# An antibody Fv against a SiaC family protein, one variant at a time

The target, a SiaC family regulatory phosphoprotein domain-containing protein from Chloracidobacterium: MQTLYIEKTKATPRIAFDAATGILNMEGDSYPENAMHFYQPVLDWLSLYLIESFTPITLNFRLDYFNTSSSKCIITILEMVEHAVKAGRTVTLNWHYYEDDDDMREHGEEFAEDFSIPFKFVAIPS

The starting antibody Fv: VH: QVQLVQSGAEVKKPGASVKVSCKGSGYTFTRHAMHWVRQAPGQRLEWIGEIKPKIGIIKYNQKFKGRVTLTVDISASTAYMELSSLRSEDTAVYYCARADFPNSVLVFDIWGQGTLVTVSS VL: DVVMTQSPLSLPVTPGEPASISCRSSQSLVLEGFRPYLNWYLQKPGQSPQLLIYGISNRYSGVPDRFSGSGSGTDFTLKISRVEAEDVGVYYCMQTYGKPKTFGQGTKVEIK

Here is the predicted structure of the unmutated complex.
């Protein structure tokens, strides 16, 4: 299955989901006017990937900012991945945050509390 | 054409404040973060901070936190950098720079002409 | 802060000859699956900086093909295959991984 690449815009993150390696990266900002419209291709790709492959997943988030509607789409992504974890799939989630960004760290900690996915918190020098 | 035009040179005494303006034209102002960078005479470029005009997110180099304030006036397509409690080591050319993301890589693709701020006793 | 170290700091070059500038970062700017966090700028005499190379090796629009970038991990190189008079100025590497964004000391390229 093909890699999903979506280039970053000012309001939407870069998406690089590589089925061959299991490395799924999201980087940048997320405040699209229509979050579901932006994320629907991501959700569709991920749904198919989780059915077709059982390779280990490394999920990387490096988000500088995301709004409430984007948070809901991220939660949907995490729900899909959690279902795969509970079915025995190996997943590691790396939550990247600037060392001095308490808010972004707290967002990651809140997600880690809500999902049975192994989180690693990666501090970016700041 | 895309352009950033900064306010003119300033001479200040220690302890004063300076406010440098940067007017963007030829592009949608709210679609690009604005960064500020300075260069003291004979020194490397030094990043000061960034402001994302539409969402109001501001990040500072910790070295300047407490002395620098970044703001925008969206209706005027203008960004501002204010630096307070000036010292002689703040003597520098101050640049605004527009952020862009070719192939999702953060770059400064358009720079203002620079504003010389001289702090002398 | 991520420290960026350039060498040489001064580079006199005969026109038509190659030039090579080294940049080293205090931590990796290449992370698997991410775009690289290393760019190059040129500041010509009396001018503002201008973007030259982004993401290690991509020439920005309008940049001549005599400029090339390479590197991985913590070690990066900018090359000019044949230096021209218009290439004089100070070259800076810049990292965008950490906060603050940081620049190297600069390499002053001059015609000798």
């Amino acid at each position: 299955m093909q890699t999903l690449y979506i280039e970053k815009t000012k309001a939407t993150p870069r998406i690089a989901f590589d089925a061959a390696t299991g490395i799924l990266n999201m980087e940048g900002d997320s405040y699209p006017e229509n979050a579901m419209h932006f994320y629907q291709p991501v959700l569709d790709w991920l749904s198919l990937y989780l059915i077709e492959s059982f390779t280990p997943i490394t999920l990387n988030f490096r988000l500088d900012y995301f709004n409430t509607s984007s948070s809901k789409c991220i939660i949907t992504i995490l729900e899909m991945v959690e279902h795969a974890v509970k079915a025995g799939r190996t997943v590691t989630l790396n939550w990247h945050y600037y060392e001095d960004d308490d808010d972004m760290r707290e967002h990651g900690e809140e997600f880690a509390e809500d999902f049975s996915i192994p989180f690693k918190f990666v501090a970016i020098p700041s | 054409q895309v352009q950033l035009v900064q306010s003119g040179a300033e001479v200040k005494k220690p302890g004063a404040s300076v406010k440098v303006s940067c007017k963007g034209s030829g592009y949608t102002f709210t679609r690009h973060a604005m960064h500020w960078v300075r260069q003291a005479p004979g020194q490397r470029l030094e990043w000061i901070g960034e402001i994302k005009p539409k969402i109001g997110i501001i990040k500072y180099n910790q070295k300047f936190k407490g002395r620098v304030t970044l703001t925008v006036d969206i209706s005027a397509s203008t960004a501002y950098m204010e630096l307070s409690s000036l010292r002689s080591e703040d003597t520098a050319v101050y640049y605004c720079a527009r952020a862009d993301f070719p192939n999702s890589v953060l770059v400064f693709d358009i720079w203002g002409q620079g504003t010389l701020v001289t702090v002398s006793s | 802060d991520v420290v960026m170290t350039q060498s040489p700091l001064s580079l006199p070059v005969t026109p038509g000859e190659p030039a090579s500038i080294s940049c080293r970062s205090s931590q990796s700017l290449v992370l698997e699956g991410f775009r690289p966090y290393l760019n190059w700028y040129l500041q010509k005499p009396g001018q503002s900086p201008q973007l030259l190379i982004y993401g290690i090796s991509n020439r920005y629009s309008g940049v001549p093909d005599r400029f090339s970038g390479s590197g991985s991990g913590t070690d990066f190189t900018l090359k000019i295959s044949r230096v021209e008079a218009e290439d004089v100025g100070v070259y800076y590497c810049m990292q965008t991984y950490g906060k603050p964004k940081t620049f190297g000391q600069g390499t002053k390229v001059e015609i000798k």

The site spans a set of target strands, carrying R14, N25, E27, N60 and R62, and the loops around them. The antibody's light CDR1 lies across those strands, while light CDR3 reaches the target's C-terminal end near I124 and P125. The heavy chain faces target loop residues including E7, K8, K10, D29, Y31 and Y65.

Numbering runs sequentially along each chain, and antibody residues are marked heavy or light. All structures and binding effects here are predicted by computation, and none is measured in a laboratory. Each variant is built on and compared with the template, the best design up to that point.

## Heavy CDR3 and the target's arginines

What happens when heavy F101Y, light L31E and light R35T are made together? Predicted affinity rises, and this variant becomes the template. Light L31 has no steady partner, whereas the glutamate forms a salt bridge with target R62. Light R35 pairs with target E7 but also sits close to the positive charge of target R14. Threonine gives up that salt bridge, stays against R14 without the repulsion, and hydrogen bonds to target E27.

Heavy 101 rests against target K8 with either ring. Elsewhere, the heavy N103 backbone gains a hydrogen bond to target E7, and the light Y97 backbone loses its bond to target R62. A better charge match with the target's arginines is a plausible explanation, though no single mutation can take the credit.

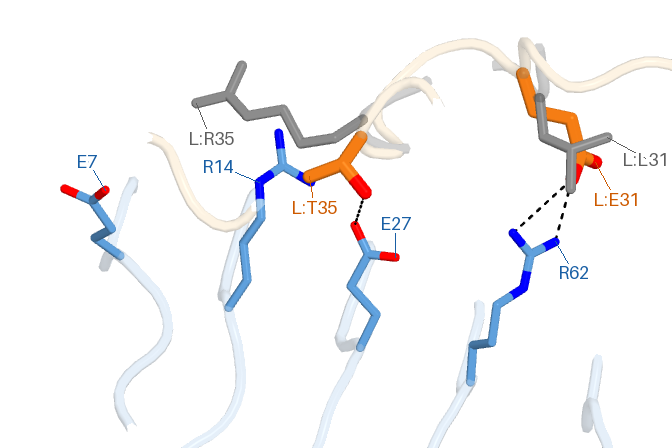
Light R35T and L31E beside target E7, R14, E27 and R62, with old side chains in gray, new ones in orange and target residues in blue. In every panel, a dashed line is a polar contact in that particular model; the description keeps to bonds found in a majority of the models.

How does heavy S104G fare? It is predicted to impair binding severely, so the template stays. The serine, in CDR3, lies against target R14 and hydrogen bonds through its backbone to target E7 and through its hydroxyl to the backbone of target K8. With glycine, the antibody cannot be placed reliably on the target. Losing the hydroxyl and loosening the loop could both contribute.

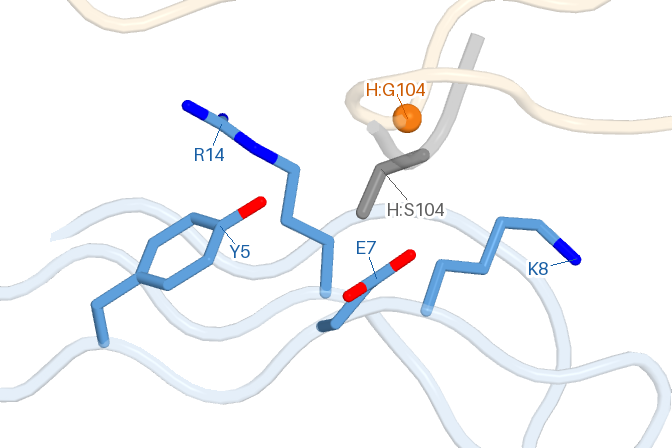
Heavy S104G with target Y5, E7, K8 and R14.

What about heavy N103K, one residue earlier? This variant is expected to be a stronger binder and is carried forward. The asparagine's backbone hydrogen bonds to target E7, while the lysine only brushes target Y5 and E7. A positive charge near that glutamate might help, but the contacts do not explain the gain.

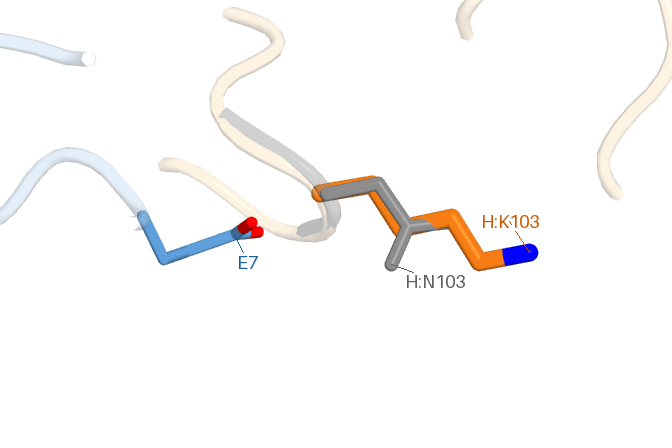
Heavy N103K beside target E7.

## Heavy CDR2 and target D29

What does heavy K52S do? Predicted affinity falls sharply, and the lysine is kept. Its salt bridge with target D29 disappears, and the short serine merely grazes target K10 and Y31. The heavy T30 and P53 backbones gain hydrogen bonds to target K10, but heavy I55 comes away from target Y65. The position seems to need the reach and charge that let lysine pair with the aspartate.

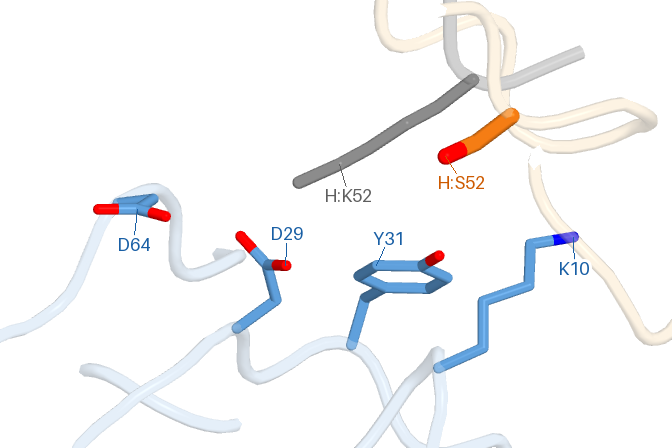
Heavy K52S among target K10, D29, Y31 and D64.

## The light loops, the strands and the target's C-terminal end

How does the CDR1 pair light E32Y and G33D behave? It is expected to reduce affinity greatly and is dropped. In the template, light E32 leans on target I23, and the backbones of light E32 and G33 hydrogen bond to target N25, with the glycine's also bonding to target R14. The variant has no dependable modelled complex. A side chain in place of glycine may disturb this close backbone approach, but the tyrosine could also be responsible.

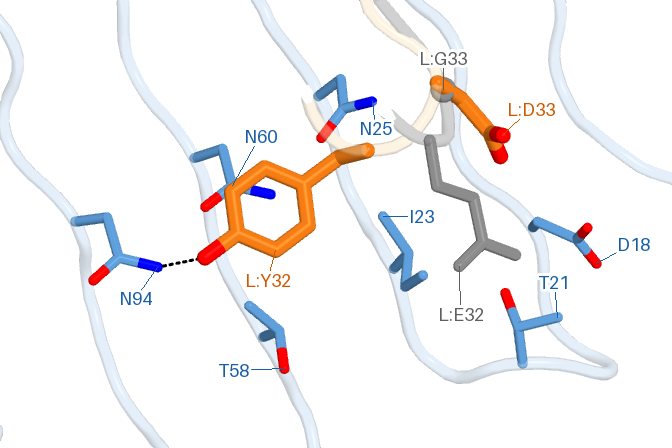
Light E32Y and G33D near target D18, T21, I23, N25 and N60.

What follows from light Y97F, which removes a hydroxyl in CDR3? The variant is expected to be a weaker binder, so tyrosine stays. Tyrosine lies against both target I124 and P125, while phenylalanine keeps only I124. The hydroxyl makes no hydrogen bond to the target in the template, so it may instead extend the ring's reach or help position it.

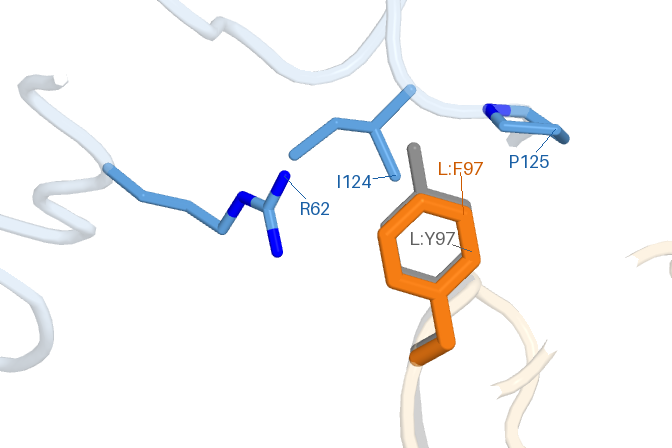
Light Y97F with target R62, I124 and P125.

And light Y97M, at the same position? Predicted affinity falls steeply, and the template is unchanged. Where tyrosine covers target I124 and P125, methionine yields no trustworthy binding arrangement. Since phenylalanine costs less, a flat, rigid ring appears to suit this patch better than a flexible hydrophobic chain.

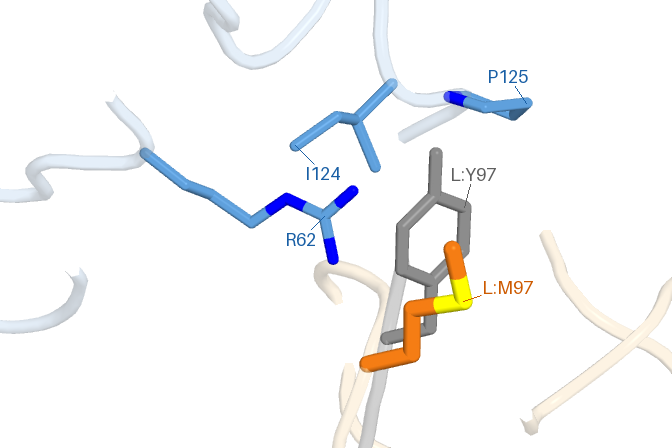
Light Y97M with target R62, I124 and P125.

## Charged and aromatic contacts across both chains

What is the effect of heavy Y101D with light E31Q and T35D? The combination is predicted to impair binding and is not kept. Each aspartate gains a salt bridge, heavy D101 with target K8 and light D35 with target R14. However, light Q31 loses the salt bridge to target R62 and only skims target H96, and light 35 no longer hydrogen bonds to target E27. Heavy K54 also loses its salt bridge to target E33. The new charge pairs apparently fail to repay what is lost.

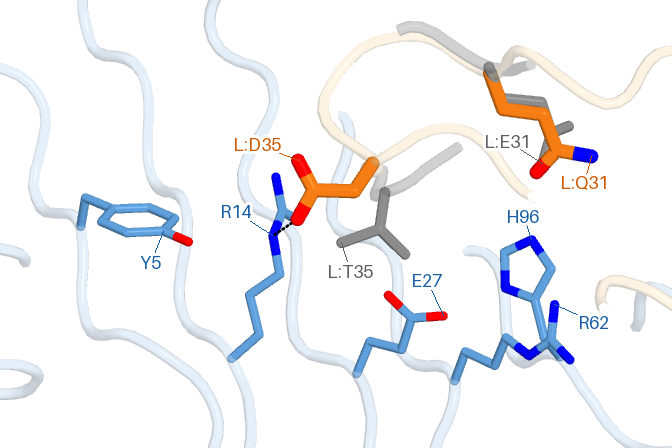
Light T35D and E31Q with target Y5, R14, E27, R62 and H96.

Where do heavy K52Q and light F34Y lead? They are expected to reduce affinity substantially, and neither is retained. In the template, heavy K52 pairs with target D29, and light F34 nestles against target N25, E27, N60 and R62. The variant's placement is too uncertain to read contacts from. Glutamine cannot form the salt bridge, which fits the result for serine there, so the cost of the added hydroxyl at light 34 remains unknown.

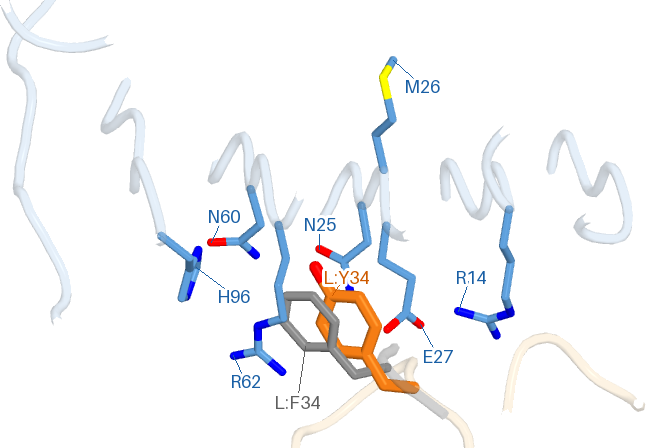
Light F34Y, laid onto the template's pose, among target residues including N25, E27, N60 and R62.

What comes of heavy I57M with light G33Q and F34S? This is expected to be a much weaker binder, and the template stands. The mutations alter the heavy isoleucine that touches target Y65, the light glycine whose backbone bonds to target R14 and N25, and the light ring that covers the strands. No convincing complex emerges. Serine probably cannot fill the ring's space, but any of the three changes could contribute.

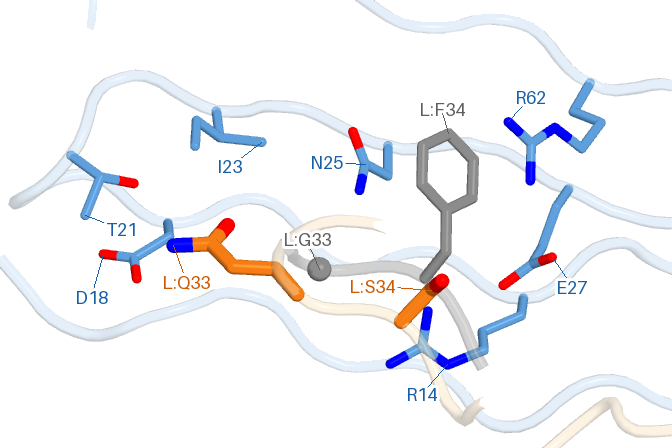
Light F34S and G33Q, laid onto the template's pose, near target R14, I23, N25, E27 and R62.

## The heavy loops around target E7, K8 and K10

What if two charges are reversed, with heavy R31D and K54D? The pair is predicted to improve binding, and it joins the template. Heavy R31, in CDR1, lies against target K10, another positive residue, whereas aspartate forms a salt bridge with it. Heavy 54, in CDR2, trades its salt bridge with target E33 for one with K10, and also hydrogen bonds to and rests against target Y31.

Nearby, the heavy T30 backbone gains a hydrogen bond to target K10, and heavy K59 bonds to the backbone of target D64. Surrounding the target lysine with acidic partners likely accounts for the gain, although the two mutations are not tested separately.

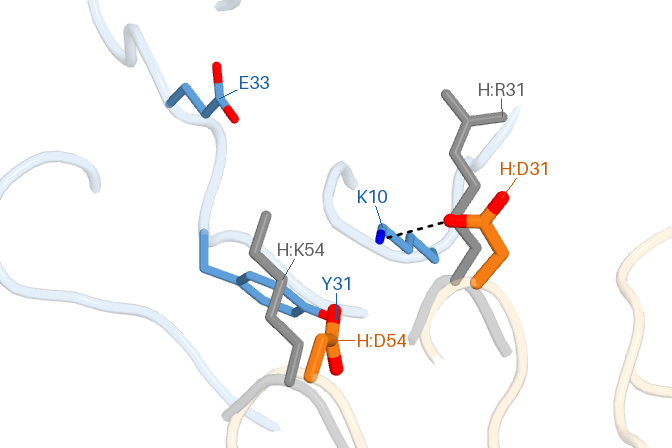
Heavy K54D and R31D with target K10, Y31 and E33.

How do heavy I57F, heavy S104R and light E32G perform together? Predicted affinity falls a long way, and the variant is set aside. The original residues touch target Y65, the E7, K8 and R14 patch, and I23 and N25, respectively, but the new contacts cannot be modelled with confidence. Arginine at heavy 104 would bring bulk and positive charge up to target R14, making it a reasonable but unproven suspect.

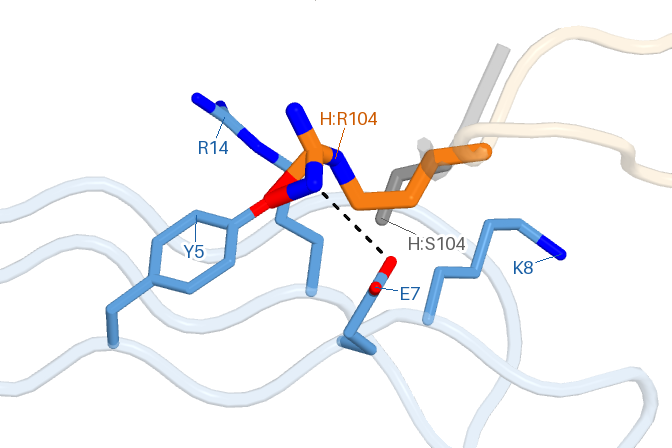
Heavy S104R with target Y5, E7, K8 and R14.

What about a pair of leucines, heavy S104L and light G33L? They are predicted to impair binding badly and are discarded. Both replace small residues that sit by target R14 and hydrogen bond to the target through their backbones. The variant has no reliable bound structure, perhaps because a branched hydrophobic side chain crowds one or both spots.

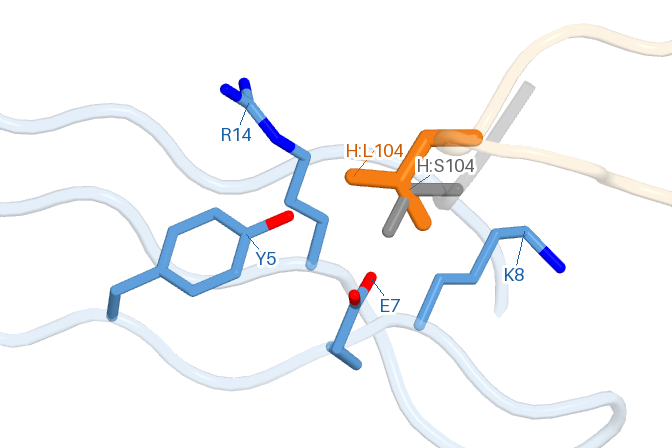
Heavy S104L with target Y5, E7, K8 and R14.

## CDR1 of each chain

What is the result of heavy T30D, heavy S104T and light F34W? The variant is expected to be a far weaker binder and is not adopted. Heavy D30 loses the backbone hydrogen bond to target K10. Heavy T104 still bonds to the backbone of target K8 but no longer to target E7.

Light W34 keeps the phenylalanine's partners and adds target H96, yet its neighbours, light E32 and T35, lose their backbone hydrogen bonds to target N25 and E27. The larger ring may nudge the loop out of place, though the losses on the heavy chain could matter as much.

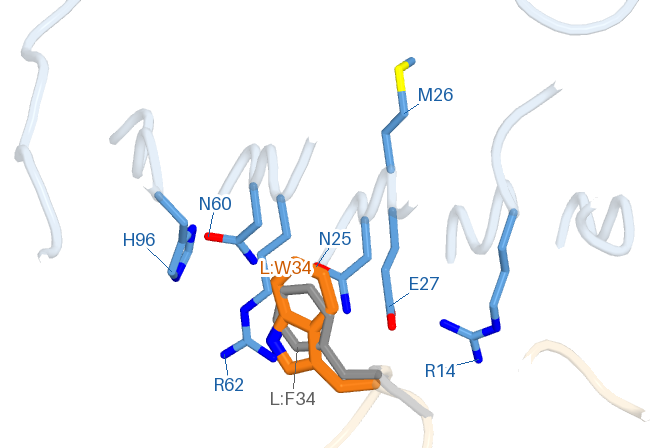
Light F34W among target R14, N25, E27, N60, R62 and H96.

How does light E32T do alone? Predicted affinity is essentially unchanged, and the template keeps its glutamate. Threonine preserves both the contact with target I23 and the backbone hydrogen bond to target N25. Neither interaction requires a negative charge, which probably explains the tolerance.

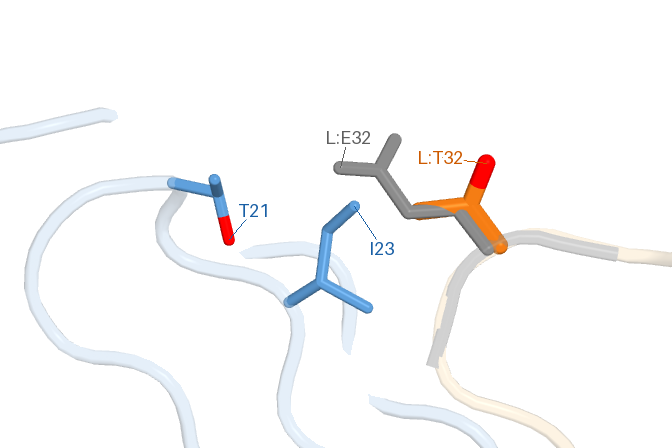
Light E32T beside target T21 and I23.

What happens with heavy D31E and light F34D? They are expected to reduce affinity markedly, so neither is carried forward. Heavy E31 keeps its negative charge but loses the salt bridge, making only glancing contact with target K10. Light D34 hydrogen bonds to target N25 but gives up the ring's broad contact with target N25, E27, N60 and R62. Either loss may matter, and both suggest that shape counts alongside charge.

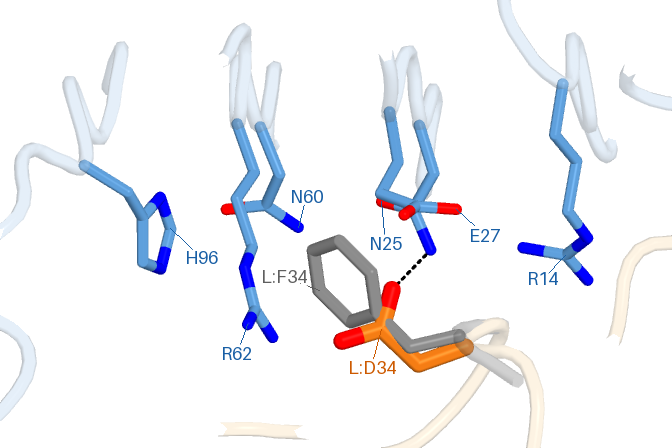
Light F34D among target R14, N25, E27, N60, R62 and H96.

## The whole interface

The best design carries heavy R31D, K54D, F101Y and N103K, together with light L31E and R35T. It is expected to be a much stronger binder than the starting Fv, and its interface is modelled with confidence.

Its sequence: VH: QVQLVQSGAEVKKPGASVKVSCKGSGYTFTDHAMHWVRQAPGQRLEWIGEIKPDIGIIKYNQKFKGRVTLTVDISASTAYMELSSLRSEDTAVYYCARADYPKSVLVFDIWGQGTLVTVSS VL: DVVMTQSPLSLPVTPGEPASISCRSSQSLVEEGFTPYLNWYLQKPGQSPQLLIYGISNRYSGVPDRFSGSGSGTDFTLKISRVEAEDVGVYYCMQTYGKPKTFGQGTKVEIK

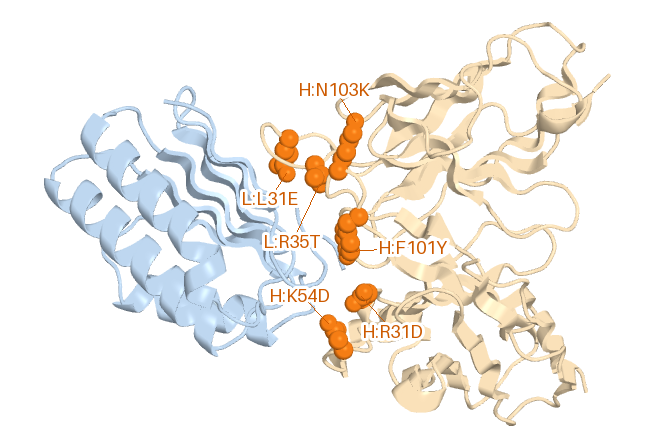
The whole final complex, with the target in pale blue, the antibody in pale orange and side chains that differ from the start as orange spheres.

The predictions favor charges matched to specific partners. That means aspartates at heavy 31 and 54 around target K10, lysine at heavy 52 for target D29, and glutamate at light 31 for target R62. Neutral threonine at light 35, between target R14 and E27, belongs to the preferred combination. Lysine is also favored at heavy 103, without a clear contact to explain it.

They also favor rings of a particular size: tyrosine at light 97 against target I124 and P125, and phenylalanine at light 34 over the strands. Where the antibody backbone meets the target, they favor small residues, namely serine at heavy 104 and glycine at light 33. The evidence for light 33 and 34 is less direct, since neither is mutated alone. Light 32 accepts either glutamate or threonine.

The changes to avoid, on these predictions, are removing the charge at heavy 52, shrinking or enlarging heavy S104, adding a side chain at light 33, and replacing the rings at light 34 or 97. Extra salt bridges are no guarantee of higher predicted affinity when existing contacts are lost along the way.